# Reshaping a minibinder for a phosphoglycerate mutase family protein

The target is a phosphoglycerate mutase family protein from Lactobacillaceae.

Target sequence: MKTITVDFVRHGQTIFNTMNKLQGWADSPLTKAGIATADQAGQLLKNVTYQATYASDLKRAMDTAQHILQPNAFTGELQTDTAFREVFFGSFEGLDNDESWQTVGQSLGCQTQAQIIQKYSFEAARDAMHQADPRQLSENGLTFKRRVDAGLQRLLSRYADQDRILVVTHGTFIRSLVLRFGPQFDVLSSFPANGGVTTLQLTTANPGFDGLVTSYNRLS

Starting minibinder, 89 residues: GFDVEDALDVIKEVRAALNDGSVSEKELKKILRDAGWYIIMVIYTALGVSDELAEELFYKLYKAFKGSLEELLKVYLETEKLFLELASQ

Computed backbone of the complex, before any changes:
């Protein structure tokens, strides 16, 4: 039985965050406040010894990771993995967040993503957006879960018992982990903050792995 | 992510909408806004402009959307032109 610890950090604030636009695979620059938040996360984590460090390959996550690693003793190379990308919102990328979820939630009697998740499930929110997408491009629940699980399984396979890994990633990605592995945390009322640290223990299982979120959204 | 071929397809869709006499002003403004942001995302992510330039482009389009159709179209066409110039290099 092997257990690794993964610190997931949501990237710093971006321009699309300030404009309340859906930002999955769409990307925009970190703001000055976003850079400051990344630096604060770096100070919070500066004394943690990481065996490896990862970011999603989206630029906002990679840039945040570079800032986080500046004060850290880690000397290896930052790695990237597409498994840690945000949800792909398809035709909704770059559109207004609230208007998009009102459209997606209409057939479910819901006005927000959080309402869909609370009433139905995280996967139902993905499936509803996929069905509402006129081009059927967005990730449905199964597609998203498969790549998340593949990424987590790769980490568990690559590293040794008690290794600690940094992963800079995205808000909905982290929310999905907390809903699955940290039900004691209220991730629907309190969305992962930019720069917030969520810690997941991954343990080998047969089949696959078990997860336990031990800390959610730490800022200090 | 977003690539040059996707942006070219978006430009074709905008040109078709501009030539379609049945598209309302409200609809056309929304089309120009969404296309403009998409093109800027491609400029930023695929064509590798600085954070500073991308920020300028995003905020310029954001402000233009609050104005007239004429101002939004002007900013959109400047954005389209910049994309085509960068993509040809």
């Amino acid at each position: 039985m092997k257990t690794i610890t993964v610190d997931f950090v949501r990237h710093g604030q971006t321009i699309f965050n300030t404009m309340n636009k859906l930002q999955g695979w769409a990307d925009s620059p970190l703001t000055k406040a976003g850079i400051a938040t990344a630096d604060q996360a770096g100070q919070l984590l500066k004394n943690v010894t990481y065996q490896a460090t990862y970011a999603s390959d989206l630029k906002r996550a990679m840039d945040t990771a570079q800032h986080i690693l500046q004060p850290n003793a880690f000397t290896g190379e930052l790695q990237t993995d597409t498994a840690f990308r945000e949800v792909f919102f398809g035709s909704f990328e770059g559109l207004d967040n609230d208007e998009s979820w009102q459209t997606v939630g209409q057939s479910l009697g819901c006005q927000t993503q959080a309402q869909i998740i609370q009433k139905y499930s995280f996967e139902a929110a993905r499936d509803a957006m996929h069905q509402a997408d006129p081009r059927q491009l967005s990730e449905n629940g199964l597609t998203f879960k498969r790549r998340v699980d593949a990424g987590l399984q790769r980490l568990l396979s690559r590293y040794a018992d008690q290794d600690r890994i940094l992963v800079v990633t995205h808000g909905t990605f982290i929310r999905s982990l907390v809903l699955r592995f940290g039900p004691q945390f209220d991730v629907l009322s309190s969305f992962p903050a930019n720069g917030g640290v969520t810690t997941l223990q991954l343990t080998t299982a047969n089949p696959g792995f078990d997860g336990l979120v031990t800390s959610y959204n730490r800022l200090s | 992510g977003f690539d040059v071929e996707d942006a070219l397809d978006v430009i074709k869709e905008v040109r078709a909408a501009l030539n379609d006499g049945s598209v309302s002003e409200k609809e056309l403004k929304k089309i120009l806004r969404d296309a403009g942001w998409y093109i800027i995302m491609v400029i930023y992510t695929a064509l590798g402009v600085s954070d500073e330039l991308a920020e300028e482009l995003f905020y310029k389009l954001y402000k233009a959307f609050k104005g007239s159709l004429e101002e939004l179209l002007k900013v959109y066409l400047e954005t389209e032109k910049l994309f085509l110039e960068l993509a040809s290099q």

Every structure and binding outcome here was computed, and none was measured in an experiment.

## Trial 1: Trp37Phe

Trp37Phe ranked far better than the starting sequence and became the working design. Tryptophan, on the binder's second helix, had rested against the target's Lys21. Phenylalanine kept that contact and also reached the target's Phe16 and Met19, suggesting that the smaller ring fitted this largely nonpolar patch more snugly. Nearby, binder Arg33 gained a salt bridge to target Glu99.

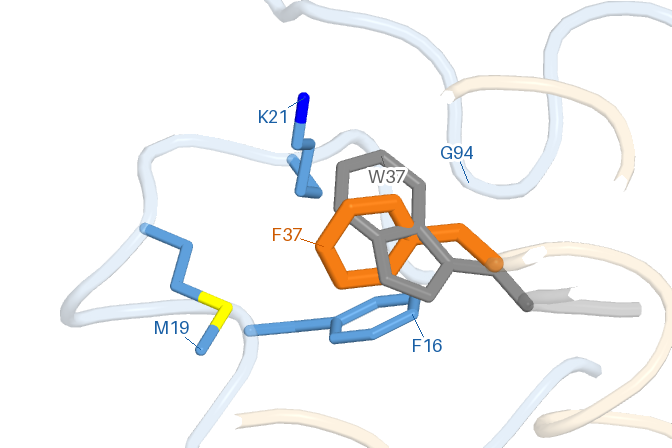
Trp37Phe, with the old side chain in gray, the new one in orange, and target Phe16, Met19, Lys21 and Gly94 in blue. These views use one predicted model apiece and draw its polar contacts as dashes; some don't hold up in repeat predictions, and the text doesn't count them.

## Trial 2: Asp51Phe

Asp51Phe was expected to reduce affinity sharply and was dropped. The aspartate, on the third helix, had lain against target Pro29 and formed a salt bridge with target Lys59, despite the like charge of target Asp63 nearby. Phenylalanine touched both partners but could not pair with the lysine's charge. The binder shifted, gaining salt bridges elsewhere while losing the one from its Arg33 to target Glu99. The aspartate probably helped hold the binder in place.

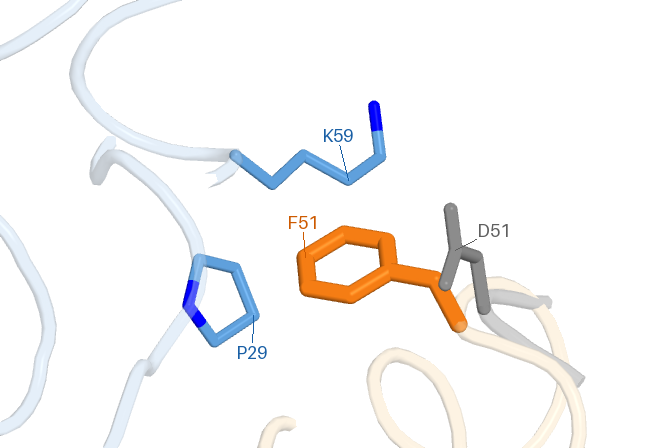
Asp51Phe beside target Pro29 and Lys59, with the old binder laid onto the new pose.

## Trial 3: Asp6Thr/Glu55Phe

Asp6Thr/Glu55Phe ranked worse than the working design. On the first helix, threonine gave up the aspartate's salt bridge to target Arg135, although binder Glu13 picked one up. On the third, Phe55 extended beyond the glutamate's partner, target Ile15, to Pro29, Leu30 and Thr31, while binder Tyr59 lost touch with Ile15. Either replacement could have caused the decline, and neither was kept.

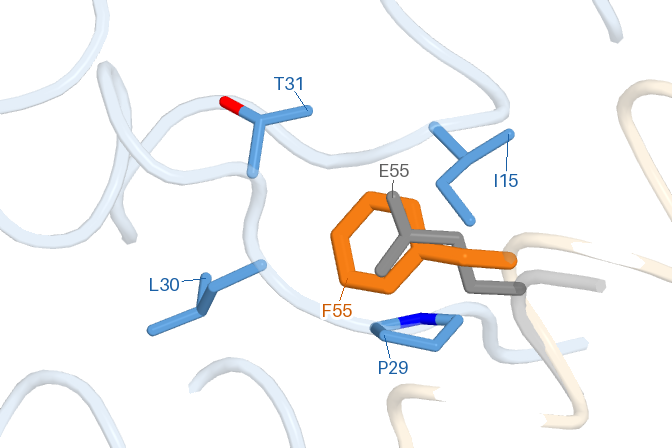
Glu55Phe with target Ile15, Pro29, Leu30 and Thr31.

## Trial 4: Gly1Met/Met41Ala

Gly1Met/Met41Ala was expected to enhance affinity, and both replacements joined the working design. At the binder's tip, Met1 reached target Phe88, where glycine had made no lasting contact. On the second helix, Ala41 retained the methionine's contacts with target Phe16 and Ala26 but let go of Gly94.

Binder Tyr38 also settled against target Glu93, and binder Thr45 formed a hydrogen bond to the backbone of target Asp27. A smaller residue at 41 may have let the helix sit closer, though the two replacements were not tested separately.

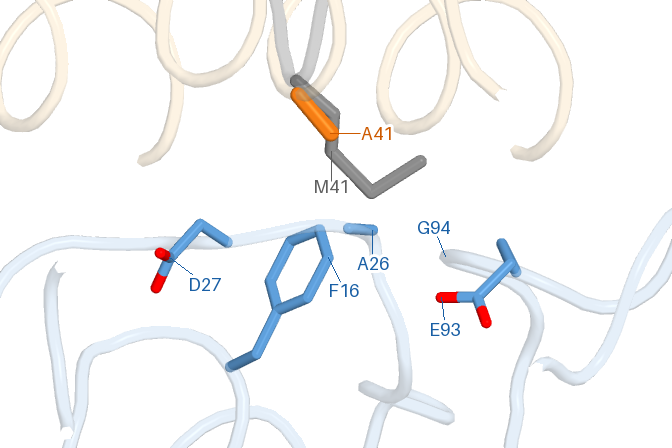
Met41Ala among target Phe16, Ala26, Asp27, Glu93 and Gly94.

## Trial 5: Glu13Leu/Tyr44Arg

With Glu13Leu/Tyr44Arg, the binder ranked far worse, so the working design stood. Binder Glu13 had only grazed target Arg135, whereas Tyr44 on the second helix had covered the target loop of Asp27, Ser28 and Pro29. The variant could not be placed reliably, leaving its contacts unknown. Losing the ring on that loop was a plausible cause, but it was not isolated.

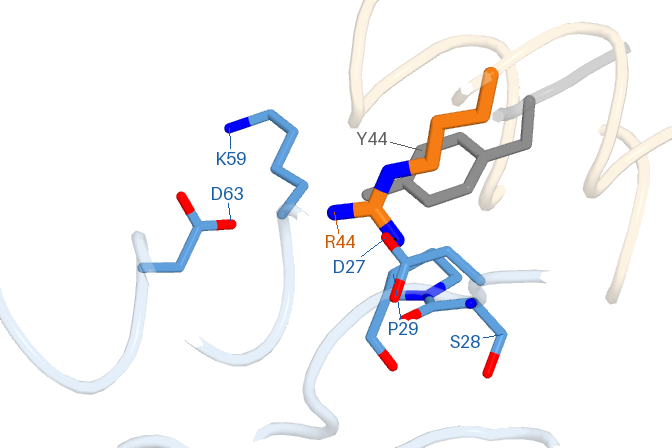
Tyr44Arg near target Asp27, Ser28, Pro29, Lys59 and Asp63.

## Trial 6: Asp51Tyr

Asp51Tyr ranked far worse and was set aside. No dependable model of the complex emerged. Like phenylalanine, tyrosine put a bulky, neutral ring where a short acid had paired with target Lys59, so both size and lost charge may have mattered.

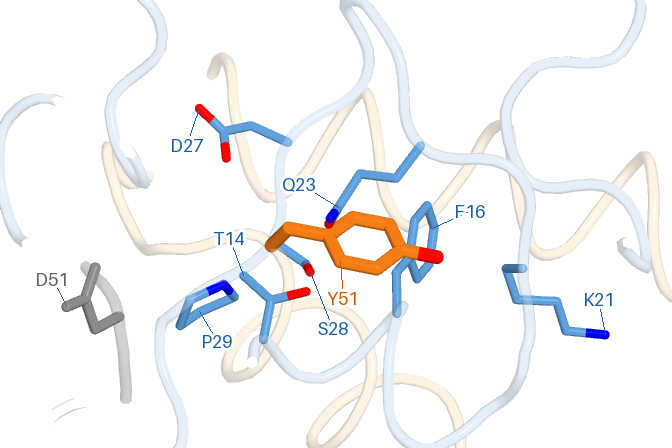
Asp51Tyr laid onto the earlier design's pose, with target residues including Phe16, Lys21, Asp27 and Pro29.

## Trial 7: Asp51Ile/Phe58Gln

Asp51Ile/Phe58Gln was expected to reduce affinity greatly and was not adopted. Isoleucine removed the charge facing target Lys59. Glutamine put a polar group in place of a third-helix ring that had nestled among target Ile15, Phe16, Ser28 and Pro29. Either loss could have been costly, but the predicted placement was too uncertain to show new contacts.

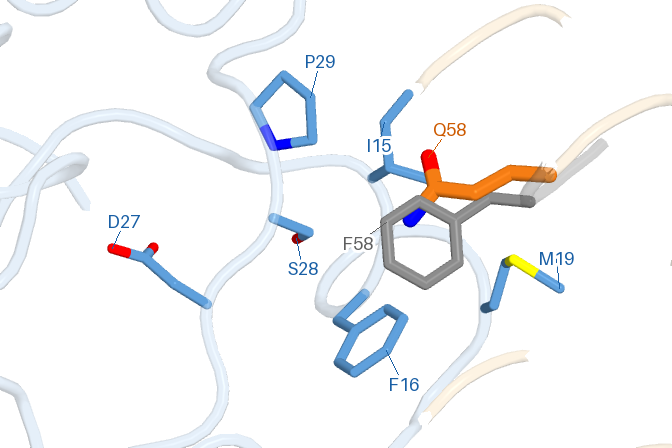
Phe58Gln with target Ile15, Phe16, Met19, Asp27, Ser28 and Pro29.

## Trial 8: Asp51Glu/Glu55Phe

The pair Asp51Glu/Glu55Phe ranked far worse and was discarded. Glu51 preserved the aspartate's contacts, including the salt bridge to target Lys59, and Phe55 added target Pro29 to the existing contact with Ile15. These contacts did not explain so large a drop.

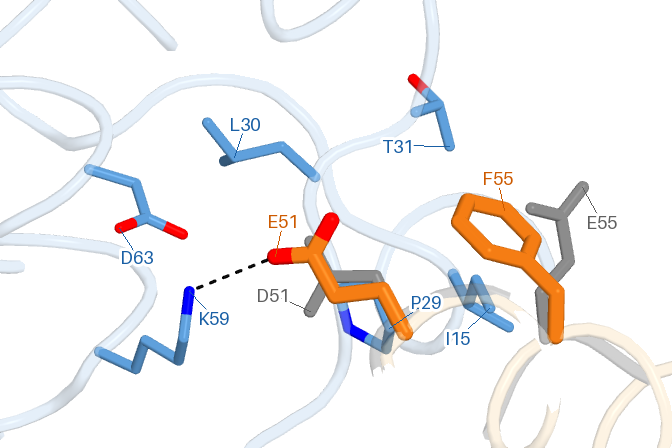
Asp51Glu/Glu55Phe facing target Ile15, Pro29, Leu30, Thr31, Lys59 and Asp63.

## Trial 9: Leu61Met

Leu61Met left the ranking essentially unchanged, and leucine stayed. Neither side chain at this third-helix position made steady contact with the target, which probably explained why exchanging two similar hydrophobic residues mattered so little.

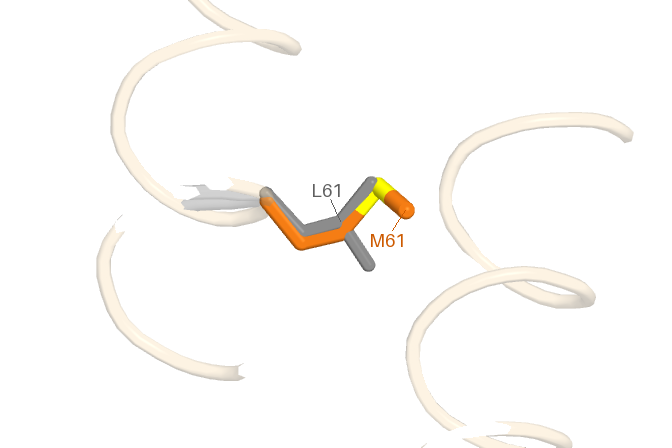
Leu61Met, with no target residue close enough to be drawn.

## Trial 10: Tyr44Phe/Tyr62Asp

Tyr44Phe/Tyr62Asp ranked about level with the working design and was not carried forward. Phe44 covered target Asp27, Ser28 and Pro29 as tyrosine had, and also touched Lys59. On the third helix, Asp62 stayed against target Met19. Unless opposing effects cancelled, neither the hydroxyl at 44 nor the ring at 62 was essential.

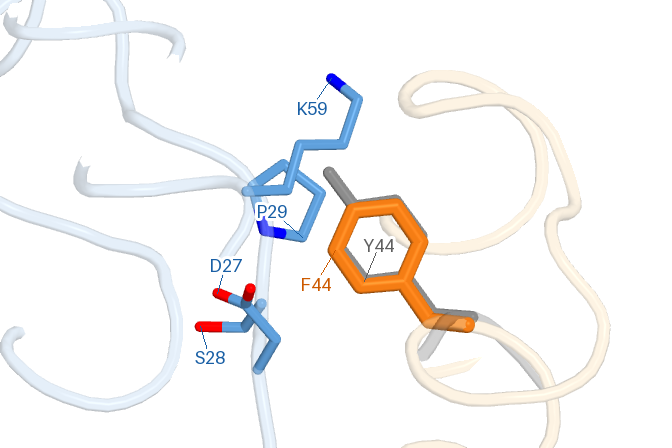
Tyr44Phe alongside target Asp27, Ser28, Pro29 and Lys59.

## Trial 11: Glu55Trp

Glu55Trp was expected to reduce affinity, so glutamate remained. Tryptophan kept the contact with target Ile15, added Pro29 and Thr31, and hydrogen-bonded to the backbone of target Leu30. The added contacts did not account for the result. Perhaps this position simply suited a charged, water-loving side chain better than a hydrophobic one.

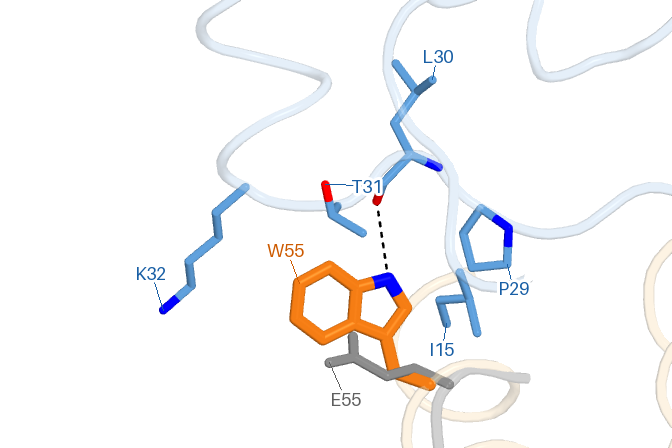
Glu55Trp next to target Ile15, Pro29, Leu30, Thr31 and Lys32.

## Trial 12: Thr45Arg/Tyr59Ile

Thr45Arg/Tyr59Ile ranked worse and was left behind. Arg45 traded the threonine's hydrogen bond to the backbone of target Asp27 for one to that of Trp25, bringing its positive charge near target Arg85. Binder Tyr59 had leaned on target Ile15 and Met19, but isoleucine only brushed Met19. Binder Phe2 and Ala41 also lost contact with target Phe88 and Phe16, respectively. Repulsion and looser packing may both have contributed.

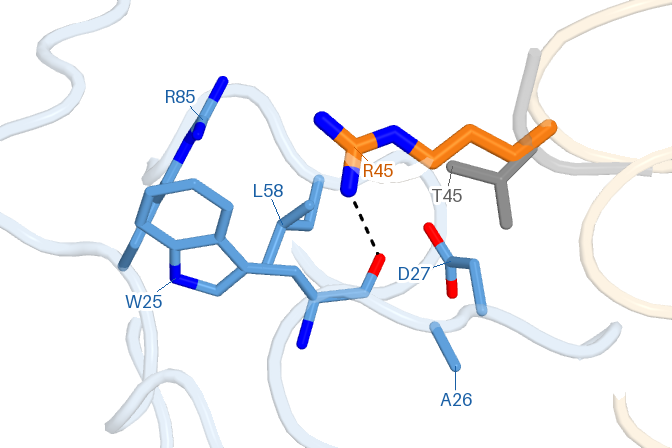
Thr45Arg with target Trp25, Ala26, Asp27, Leu58 and Arg85.

## Trial 13: Asp51Phe/Tyr59Met

Asp51Phe/Tyr59Met was expected to reduce affinity substantially, and the working design held. Phe51 lay against target Asp27, Pro29 and Lys59 without the old salt bridge. Binder Met59 only skimmed target Ile15 and Pro29, giving up the tyrosine's contact with Met19. The binder shifted, with many of the same contact changes as in trial 2, suggesting that position 51 was again involved.

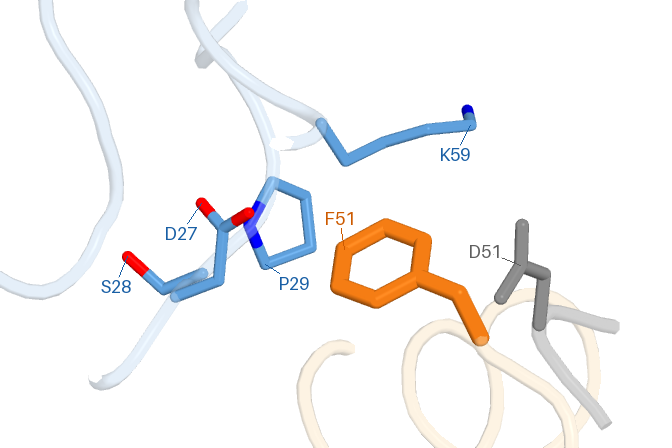
Asp51Phe near target Asp27, Ser28, Pro29 and Lys59, with the old binder laid onto the new pose.

## Trial 14: Tyr44Arg/Asp51Tyr

Tyr44Arg/Asp51Tyr ranked far worse and was not retained. It removed both the ring over the target's Asp27 to Pro29 loop and the acid paired with target Lys59, and no trustworthy binding arrangement was found. Asp51Tyr alone had already caused a large drop, so this said little about the arginine.

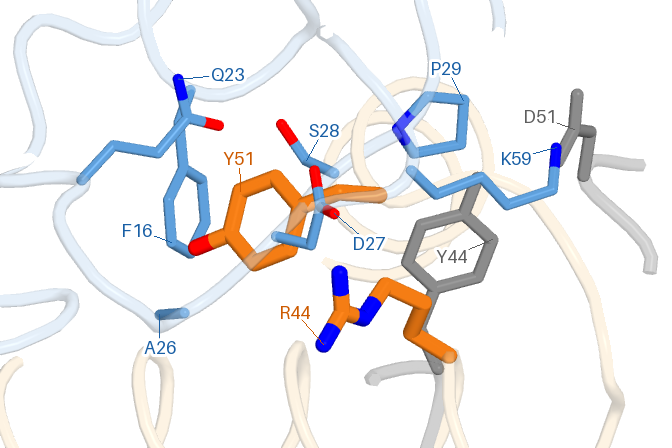
Tyr44Arg/Asp51Tyr laid onto the earlier design's pose, with target residues including Asp27, Ser28, Pro29 and Lys59.

## Trial 15: Asp51Gly/Phe58Leu

The Asp51Gly/Phe58Leu variant ranked worse and was passed over. Gly51 lost the salt bridge and scarcely reached target Pro29, while Leu58 held target Ile15 and Phe16 but not Ser28 or Pro29. Binder Tyr44 gained packing and a backbone hydrogen bond with target Lys59. That compensation, or glycine's lack of bulk, may have made the decline milder than in the other trials at position 51.

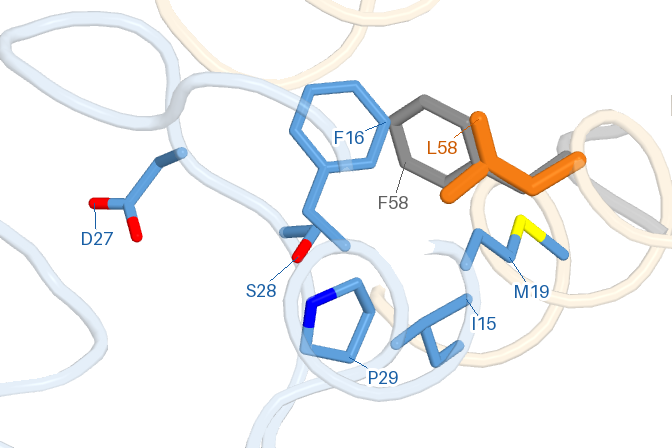
Phe58Leu among target Ile15, Phe16, Met19, Asp27, Ser28 and Pro29.

## Trial 16: Glu55Leu/Tyr62Arg

Glu55Leu/Tyr62Arg was expected to reduce affinity steeply, and neither replacement was kept. Leu55 touched target Pro29 as well as Ile15, and Arg62 stayed on target Met19 as tyrosine had. Binder Tyr59 lost its contact with Met19, but such modest changes did not fully explain the fall.

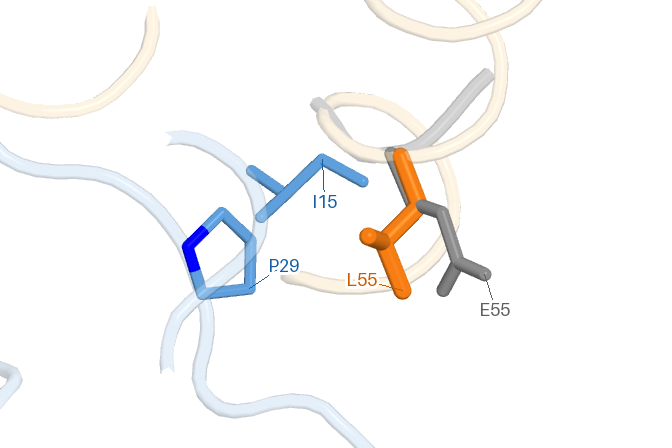
Glu55Leu beside target Ile15 and Pro29.

## Trial 17: Asp6Phe/Tyr38Gln

Asp6Phe/Tyr38Gln ranked better and became the working design. Binder Asp6 had made only glancing contact with target Arg135 and Leu137, whereas phenylalanine settled against both and against Ser91. On the second helix, Gln38 exchanged the tyrosine's packing against target Glu93 for hydrogen bonds to the backbone of Ser91 and Glu93, plus contact with Leu95.

An amide suits exposed backbone, and a ring suits leucine and the long arginine side chain, so either replacement could have helped. The gain came even though binder Met1 left target Phe88.

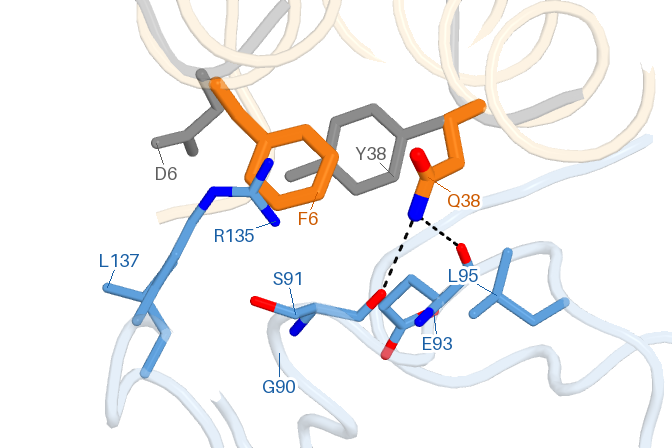
Asp6Phe/Tyr38Gln with target Gly90, Ser91, Glu93, Leu95, Arg135 and Leu137.

## The resulting design

The best design overall carried Gly1Met/Asp6Phe/Trp37Phe/Tyr38Gln/Met41Ala. It ranked far better than the start, and its interface was predicted with confidence.

Final sequence: MFDVEFALDVIKEVRAALNDGSVSEKELKKILRDAGFQIIAVIYTALGVSDELAEELFYKLYKAFKGSLEELLKVYLETEKLFLELASQ

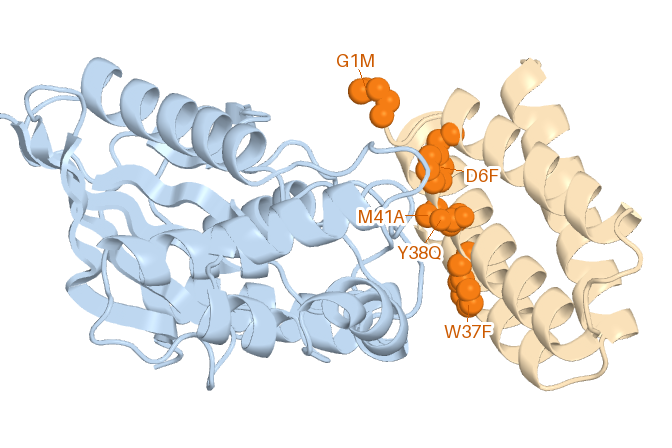
The whole final complex, with the target in pale blue, the binder in pale orange, and side chains that differ from the start as orange spheres.

## What this target wants from a binder

The predictions favored well-fitted rings on the target's Ile15, Phe16 and Met19 patch and its Asp27 to Pro29 loop. Binder Phe37 had the clearest support. Paired replacements also pointed to Phe58, Tyr59 and either tyrosine or phenylalanine at 44. Beside this patch, the predictions favored a short acid, Asp51, facing target Lys59, and every variant without it ranked worse.

With less certainty about each residue's share, they favored a small side chain at binder position 41, Thr45 and Gln38 bonding to the target's backbone, and Phe6 against target Arg135 and Leu137. Salt bridges completed the modelled interface, linking binder Asp9 and Glu13 to target Arg135, and binder Lys30 and Arg33 to target Glu99.

The predictions argued against rings at binder position 51 and large hydrophobic residues in place of Glu55, even when those added contacts. Arginine at 44, 45 or 62 also appeared only in variants that ranked worse, though always alongside another replacement.